Student: This site mixes exposed strands, hydrophobic patches and charged side chains, so a binder has to satisfy backbone hydrogen bonds while fitting both greasy and polar surfaces. The target is an SseB protein N-terminal domain-containing protein from Actinomycetes.

Target sequence: MSSPDSGRPLPHSLDAPADDGLPDPGLEQAIGEWATASGDTSGHQRAVIEAFRIARLYVPAVSPERDRIGMVALRREDGMTAIALFTSIDRLTAWKPEARPLPHLGSVVAAMAKEDGHTMCVIDIDGPITATLPIEAILAD

Starting minibinder: PPPARPVNVLVWVLAERFRRRRGRERVPIQVFVFRDRNGLPVPVFRFRFEADGDVRVEREFELDGERIRVTVEFRRGRLRVRIR

Structure prediction before any mutation:
Amino acid sequence: MSSPDSGRPLPHSLDAPADDGLPDPGLEQAIGEWATASGDTSGHQRAVIEAFRIARLYVPAVSPERDRIGMVALRREDGMTAIALFTSIDRLTAWKPEARPLPHLGSVVAAMAKEDGHTMCVIDIDGPITATLPIEAILAD
Amino acid sequence: PPPARPVNVLVWVLAERFRRRRGRERVPIQVFVFRDRNGLPVPVFRFRFEADGDVRVEREFELDGERIRVTVEFRRGRLRVRIR
């Protein structure tokens, strides 16, 4: 491991310039605007869905029982299930410090979650703003 | 049409599953209680425990001056959640 102040020219930046572990700016902004909106928020929800489809989300690495990305689903008392997703590495590790954050495109992870029988995505559970999106809406494009 | 829970309260429960090892495994369970807000649930209470075999956990908290009771049962790898 090279020190950042050792004068090594940006090998760390080149290793992960597109994946710095921070929230996708468009998605972060869309969620924030949704959370502060009043009145009819249907347009805000649509904007979050659109940003989600093209955003990088972090999925907690799942048990080696399956070589698939995912986690034990969130369950609601009516039996509905959801996959938990995170906008940043910090938000994922705050929730589950031992999980490995794996980046995936939002549209791809929604399709994977549908194959597993989930109907919702829960974004940033235990985070500053939690958002839920119906998988069917994400995939309806 | 029972009044089984307060208006606009949702409970999401996570039971984490790890690859089965030889022997018994403790299952971390996290319980998140939200007030629903059009797809932006607002957290109002949370707790966690580990299920070592079959367990039943009950917690009470106050929300808007009302006492709310959440019961989580974990039996044979299955969850049952009740709000009162």

Tutor: The structures here are modeled, and every effect on binding is a prediction, not a measurement. Mutations are always in the binder, and each design is compared with the baseline, the best design so far.

Student: Glu16 and Arg46 form salt bridges with target Lys96 and Asp126, and Arg19 grazes target Glu65. Would Glu16Gln, Arg19Ala and Arg46Gln together disrupt binding?

Tutor: Yes, predicted binding suffers. No reliable pose emerges, so there are no new contacts to read, and none of the lost charges can be singled out.

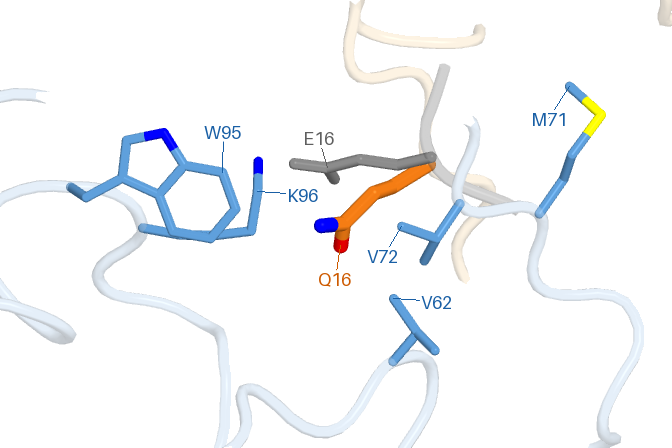
Glu16Gln, with the old side chain gray, the new one orange, and target residues including Trp95 and Lys96 blue. These views use one predicted model apiece and draw its polar contacts as dashes; a bond that most other predictions lack is treated as absent in the text.

Student: Val13 pairs backbones with target Arg75, and Arg37 hydrogen-bonds to the backbone of target Ala35. True or false: Val13Trp with Arg37Lys would outperform the baseline.

Tutor: False, it is predicted to underperform. Its placement on the target is too uncertain to show why.

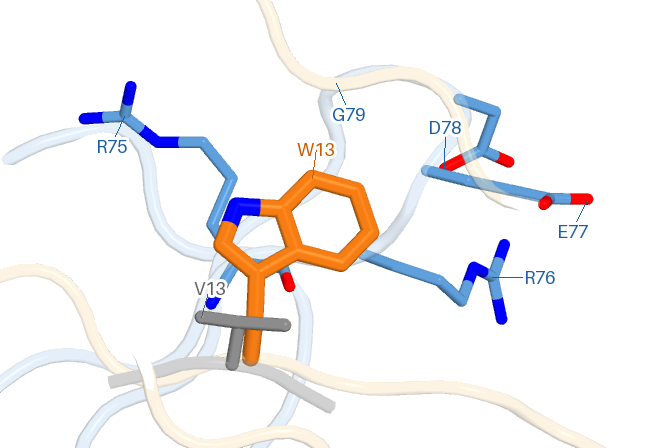
Val13Trp beside target Arg75, Arg76 and Glu77.

Student: Ala15 only brushes target Ala73. Does Ala15Ser make this a weaker binder?

Tutor: Yes, weaker in the prediction, again without a trustworthy pose. So slight a contact doesn't explain the result. The starting design remains the baseline.

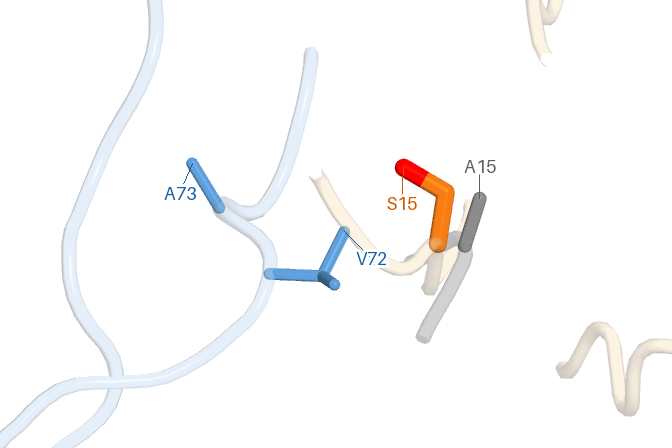
Ala15Ser laid onto the earlier design's pose, near target Val72 and Ala73.

Student: Pro41, in the binder's third strand, rests against target Thr130 and Thr132. Would Pro41Leu disrupt binding?

Tutor: No, it greatly enhances predicted binding and becomes the baseline. Leu41 keeps both contacts and adds a backbone hydrogen bond with Thr130. Proline lacks an amide hydrogen, so replacing it probably lets the strands pair more fully. Elsewhere, binder Leu10 reaches target Arg76, while binder Phe32 and Phe34 lose some packing.

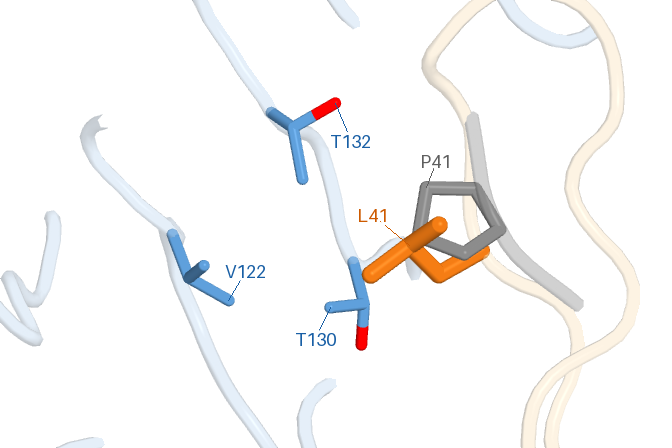
Pro41Leu with target Val122, Thr130 and Thr132.

Student: Next door, Leu40 nestles against target Trp34, Ala35 and Ala131. True or false: Leu40Tyr would outperform the baseline.

Tutor: False, it is expected to underperform by a wide margin. Tyrosine trades target Ala131 for Ile129, and binder Arg5 loses its salt bridge to target Glu77. The ring may be too bulky for this spot beside the target's helix.

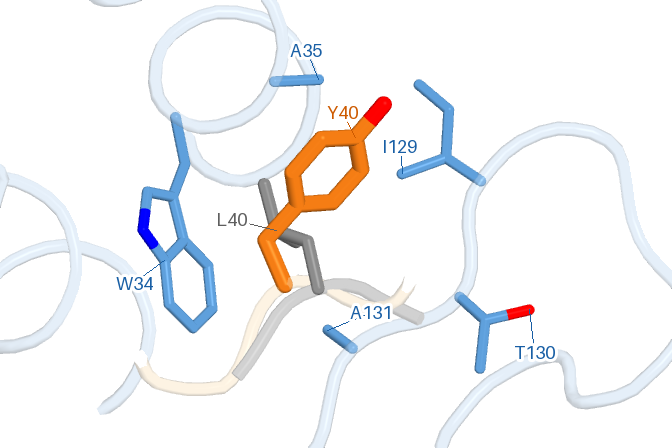
Leu40Tyr among target Trp34, Ala35, Ile129 and Ala131.

Student: Trp12, in the first strand, covers target Leu74, Arg75, Arg76, Thr81, Ala82, Met120 and Val122. Does Trp12Phe, combined with Leu40Ile beside that helix, weaken binding?

Tutor: No, predicted binding is stronger, and both mutations carry forward. Phe12 keeps target Leu74, Arg76 and Val122, while Ile40 touches target Trp34, Ala35 and Ile129. Tyr40 has those same partners, so shape probably matters more than which residues are touched. Either mutation could account for the gain.

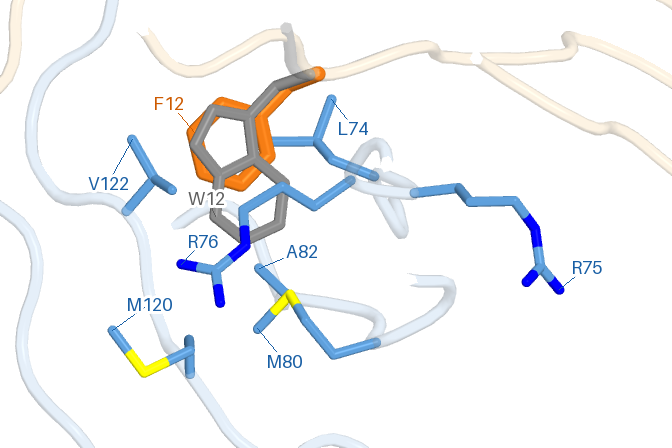
Trp12Phe with target residues including Leu74, Arg76 and Val122.

Student: Arg78, in the binder's sixth strand, has no lasting contact with the target. Would Arg78Glu disrupt binding?

Tutor: No, modeled binding looks undisturbed, and the baseline stays. Glutamate finds no partner either, so the position is probably too remote for its charge to matter.

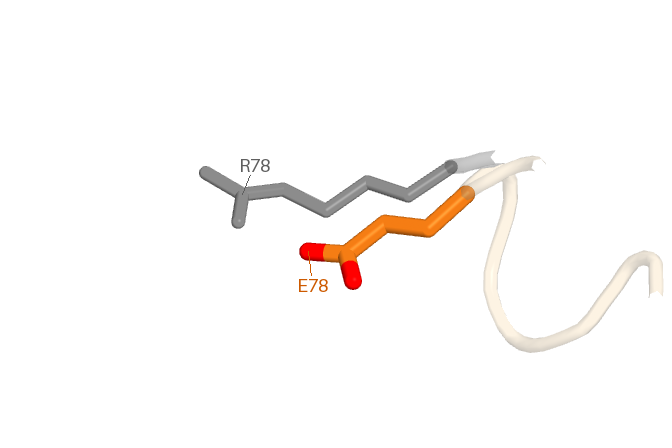
Arg78Glu, with no target residue close enough to draw.

Student: Arg46, in the third strand, pairs with target Asp126. True or false: Arg46Lys would outperform the baseline.

Tutor: False, the two are predicted to tie, so Arg46 stays. Lysine is also positive and makes the same salt bridge.

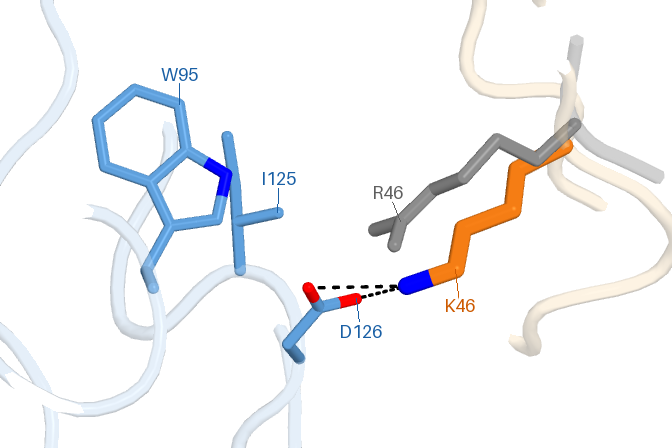
Arg46Lys near target Trp95, Ile125 and Asp126.

Student: Val7 sits in a loop without a steady partner, Phe32 in the second strand touches target Trp95 and Ile125, and Val81 touches target Glu77. Do Val7Ala, Phe32Tyr and Val81Ile make a weaker binder?

Tutor: No, a stronger one by prediction, and it becomes the baseline. Tyr32 lies against target Leu74 and Ile125 and hydrogen-bonds to Trp95. Ile81 reaches target Arg75 as well as Glu77, while Ala7 stays out of contact. The added hydroxyl and the larger aliphatic side chain may both help, but their effects aren't separated.

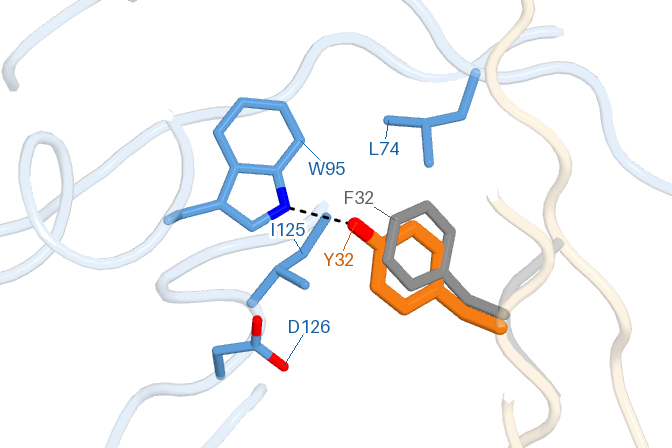
Phe32Tyr among target Leu74, Trp95, Ile125 and Asp126.

Student: Arg46 still bridges to target Asp126. Would Arg46Tyr disrupt binding?

Tutor: No, computed binding is about the same, and the baseline stands. Tyrosine makes no steady target contact, which suggests the bridge is dispensable. Exposed ion pairs often contribute little, because water solvates the separate charges well.

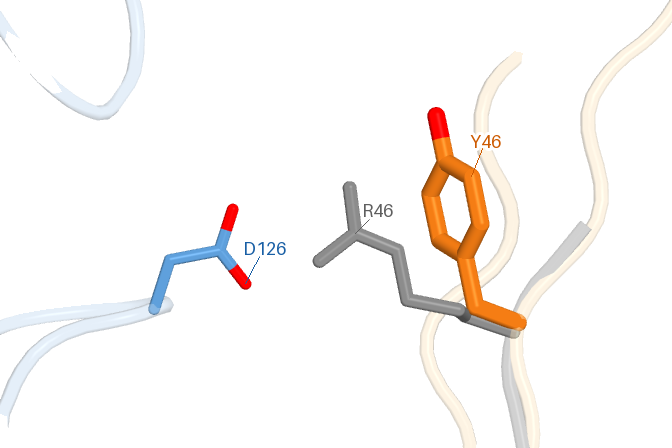
Arg46Tyr beside target Asp126.

Student: Phe12 now touches target Leu74, Arg76, Ala82 and Val122, while Val13 and Leu41 pair backbones with target Arg75 and Thr130. True or false: Phe12Trp, Val13Ile and Leu41Met together would outperform the baseline.

Tutor: False, they would underperform, by the prediction. Both backbone pairings survive and Trp12 adds target Arg75 and Met120, but binder Leu14 loses target Val72 and binder Ile81 loses Arg75. The larger side chains may displace their neighbors, though no single mutation can be blamed.

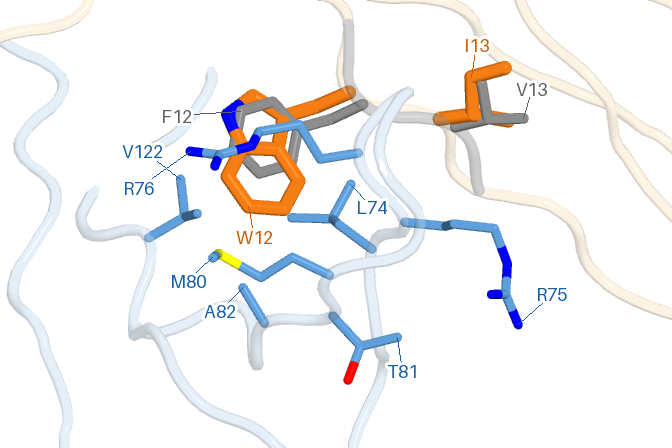
Phe12Trp and Val13Ile with target residues including Leu74, Arg75 and Arg76.

Student: Does Phe12Ala, at that same patch around target Leu74 and Val122, make a weaker binder?

Tutor: Yes, it is modeled as weaker. Ala12 reaches only Leu74, the binder shifts, and its Val11 and Val13 lose their backbone bonds to target Glu77 and Arg75. The ring probably holds the first strand in position for pairing.

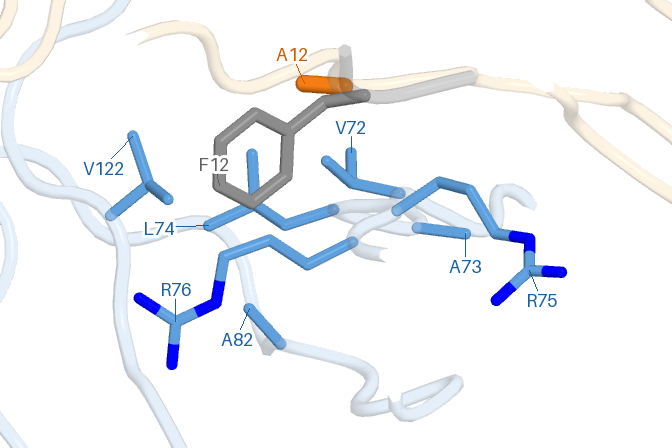
Phe12Ala with target residues including Leu74, Ala82 and Val122.

Student: Asn38, in a binder loop, skims target Trp34 and Thr41, and Arg46 has its bridge to target Asp126. Would Asn38Asp with Arg46Ile disrupt binding?

Tutor: Yes, predicted binding drops. Asp38 still only skims those residues, and Ile46 hardly reaches Asp126. Since Arg46Tyr loses the bridge harmlessly, the new negative charge or isoleucine itself may be responsible. The contacts don't settle it.

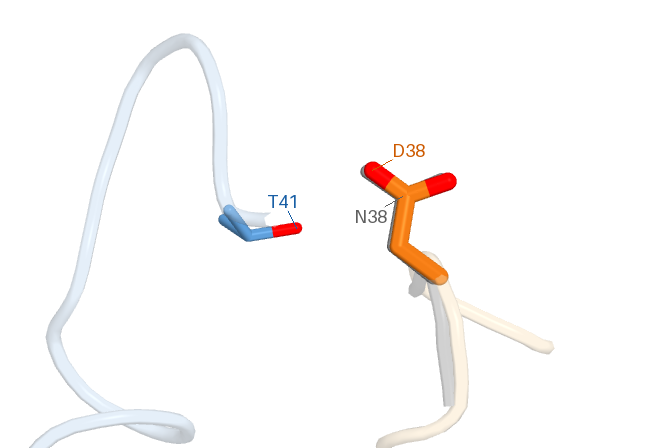
Asn38Asp near target Thr41.

Student: Val13 pairs with target Arg75, Leu14 fits against target Val72, Leu74 and Trp95, and the binder's Arg22 has no steady partner. True or false: Val13Gln, Leu14Phe and Arg22Leu would beat the baseline.

Tutor: False, the design is expected to fall short. Gln13 keeps the pairing and leans on Arg75, Phe14 swaps target Leu74 for Lys96, and Leu22 stays unengaged. Binder Leu10, Phe12 and Phe18 also lose contacts, suggesting a poorer fit along the first strand without identifying one cause.

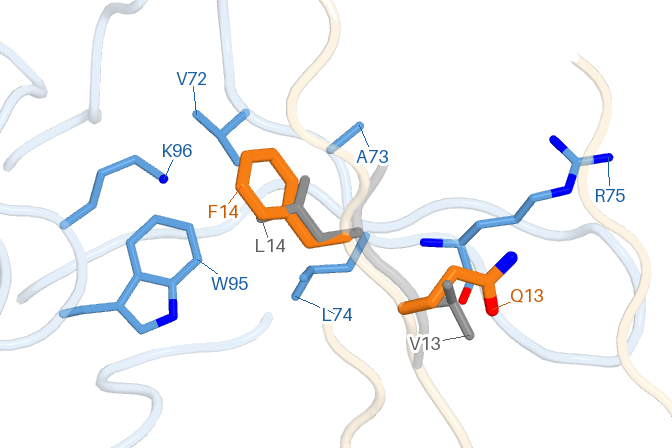
Leu14Phe and Val13Gln near target Val72, Leu74, Arg75, Trp95 and Lys96.

Student: Ile40 sits against target Trp34, Ala35 and Ile129. Does Ile40Trp make a weaker binder?

Tutor: Yes, much weaker in the prediction. Despite its size, tryptophan retains only Ala35. Together with Leu40Tyr, this suggests the space suits a branched aliphatic side chain and cannot take a large ring.

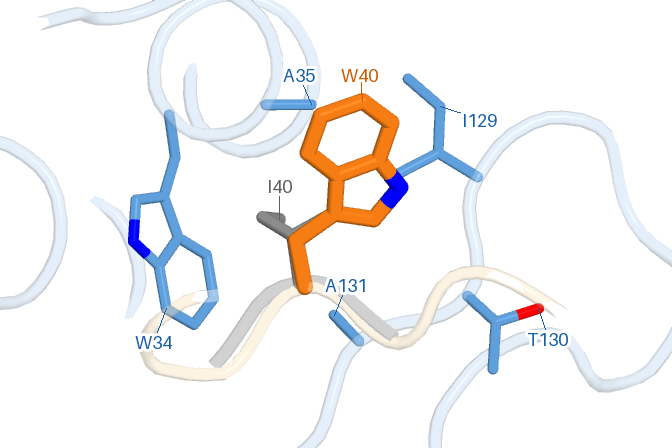
Ile40Trp among target Trp34, Ala35 and Ile129.

Student: Val13 meets target Arg75 through its backbone. Would Val13Arg disrupt binding?

Tutor: Yes, predicted binding is badly disrupted. The backbone bond persists, but the new side chain lies against Arg75, bringing positive charges together. Repulsion is a likely cause, and binder Phe12, Leu14 and Phe18 lose some packing too.

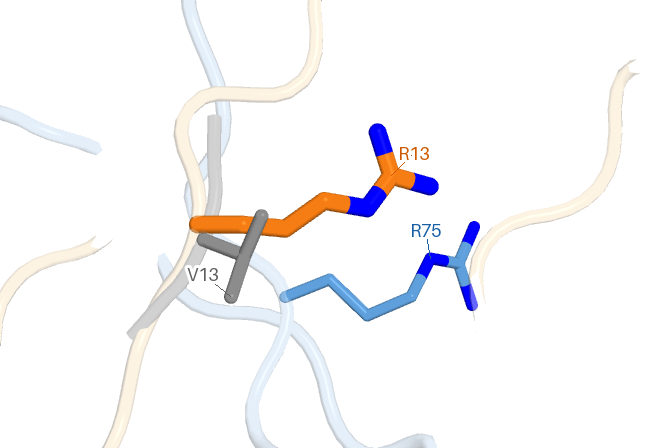
Val13Arg beside target Arg75.

Student: Which design comes out best overall?

Tutor: The one carrying Val7Ala, Trp12Phe, Phe32Tyr, Leu40Ile, Pro41Leu and Val81Ile. It is predicted to bind far better than the start, with a confidently modeled interface.

Its sequence: PPPARPANVLVFVLAERFRRRRGRERVPIQVYVFRDRNGILVPVFRFRFEADGDVRVEREFELDGERIRVTVEFRRGRLRIRIR

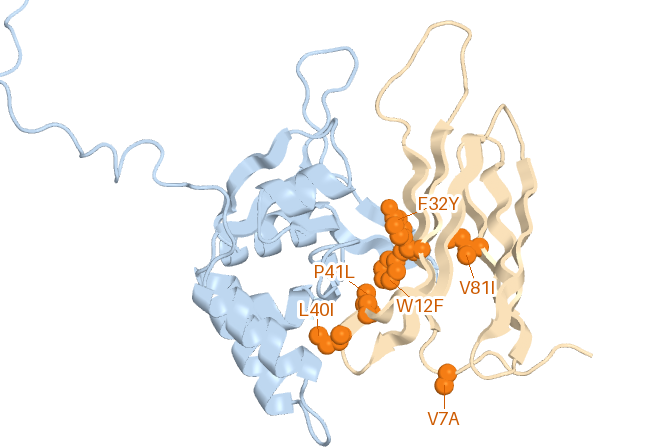
The final complex, with the target pale blue, the binder pale orange, and side chains that differ from the start as orange spheres.

Student: So what does this target want from a binder?

Tutor: The predictions favor backbone pairing along two stretches: binder Val11 and Val13 with target Glu77 and Arg75, and binder Gly39 and Leu41 with target Thr132 and Thr130. Leucine at 41, with its free amide hydrogen, gives the clearest single gain.

Around those bonds they favor fitted hydrophobic side chains: an aromatic ring at 12 over target Leu74 and Val122, and isoleucine or leucine at 40 against target Trp34 and Ala35. The best design also has Leu14 and Tyr32 by target Trp95, and Ile81 by target Arg75, though the evidence for these comes from combined mutations. The salt bridge at 46 and the charge at 78 appear to matter little.

The predictions disfavor proline at 41, large rings at 40, alanine at 12, serine at 15, and arginine at 13 beside target Arg75. Every design that replaces Val13 fares worse, so valine is the safest choice there.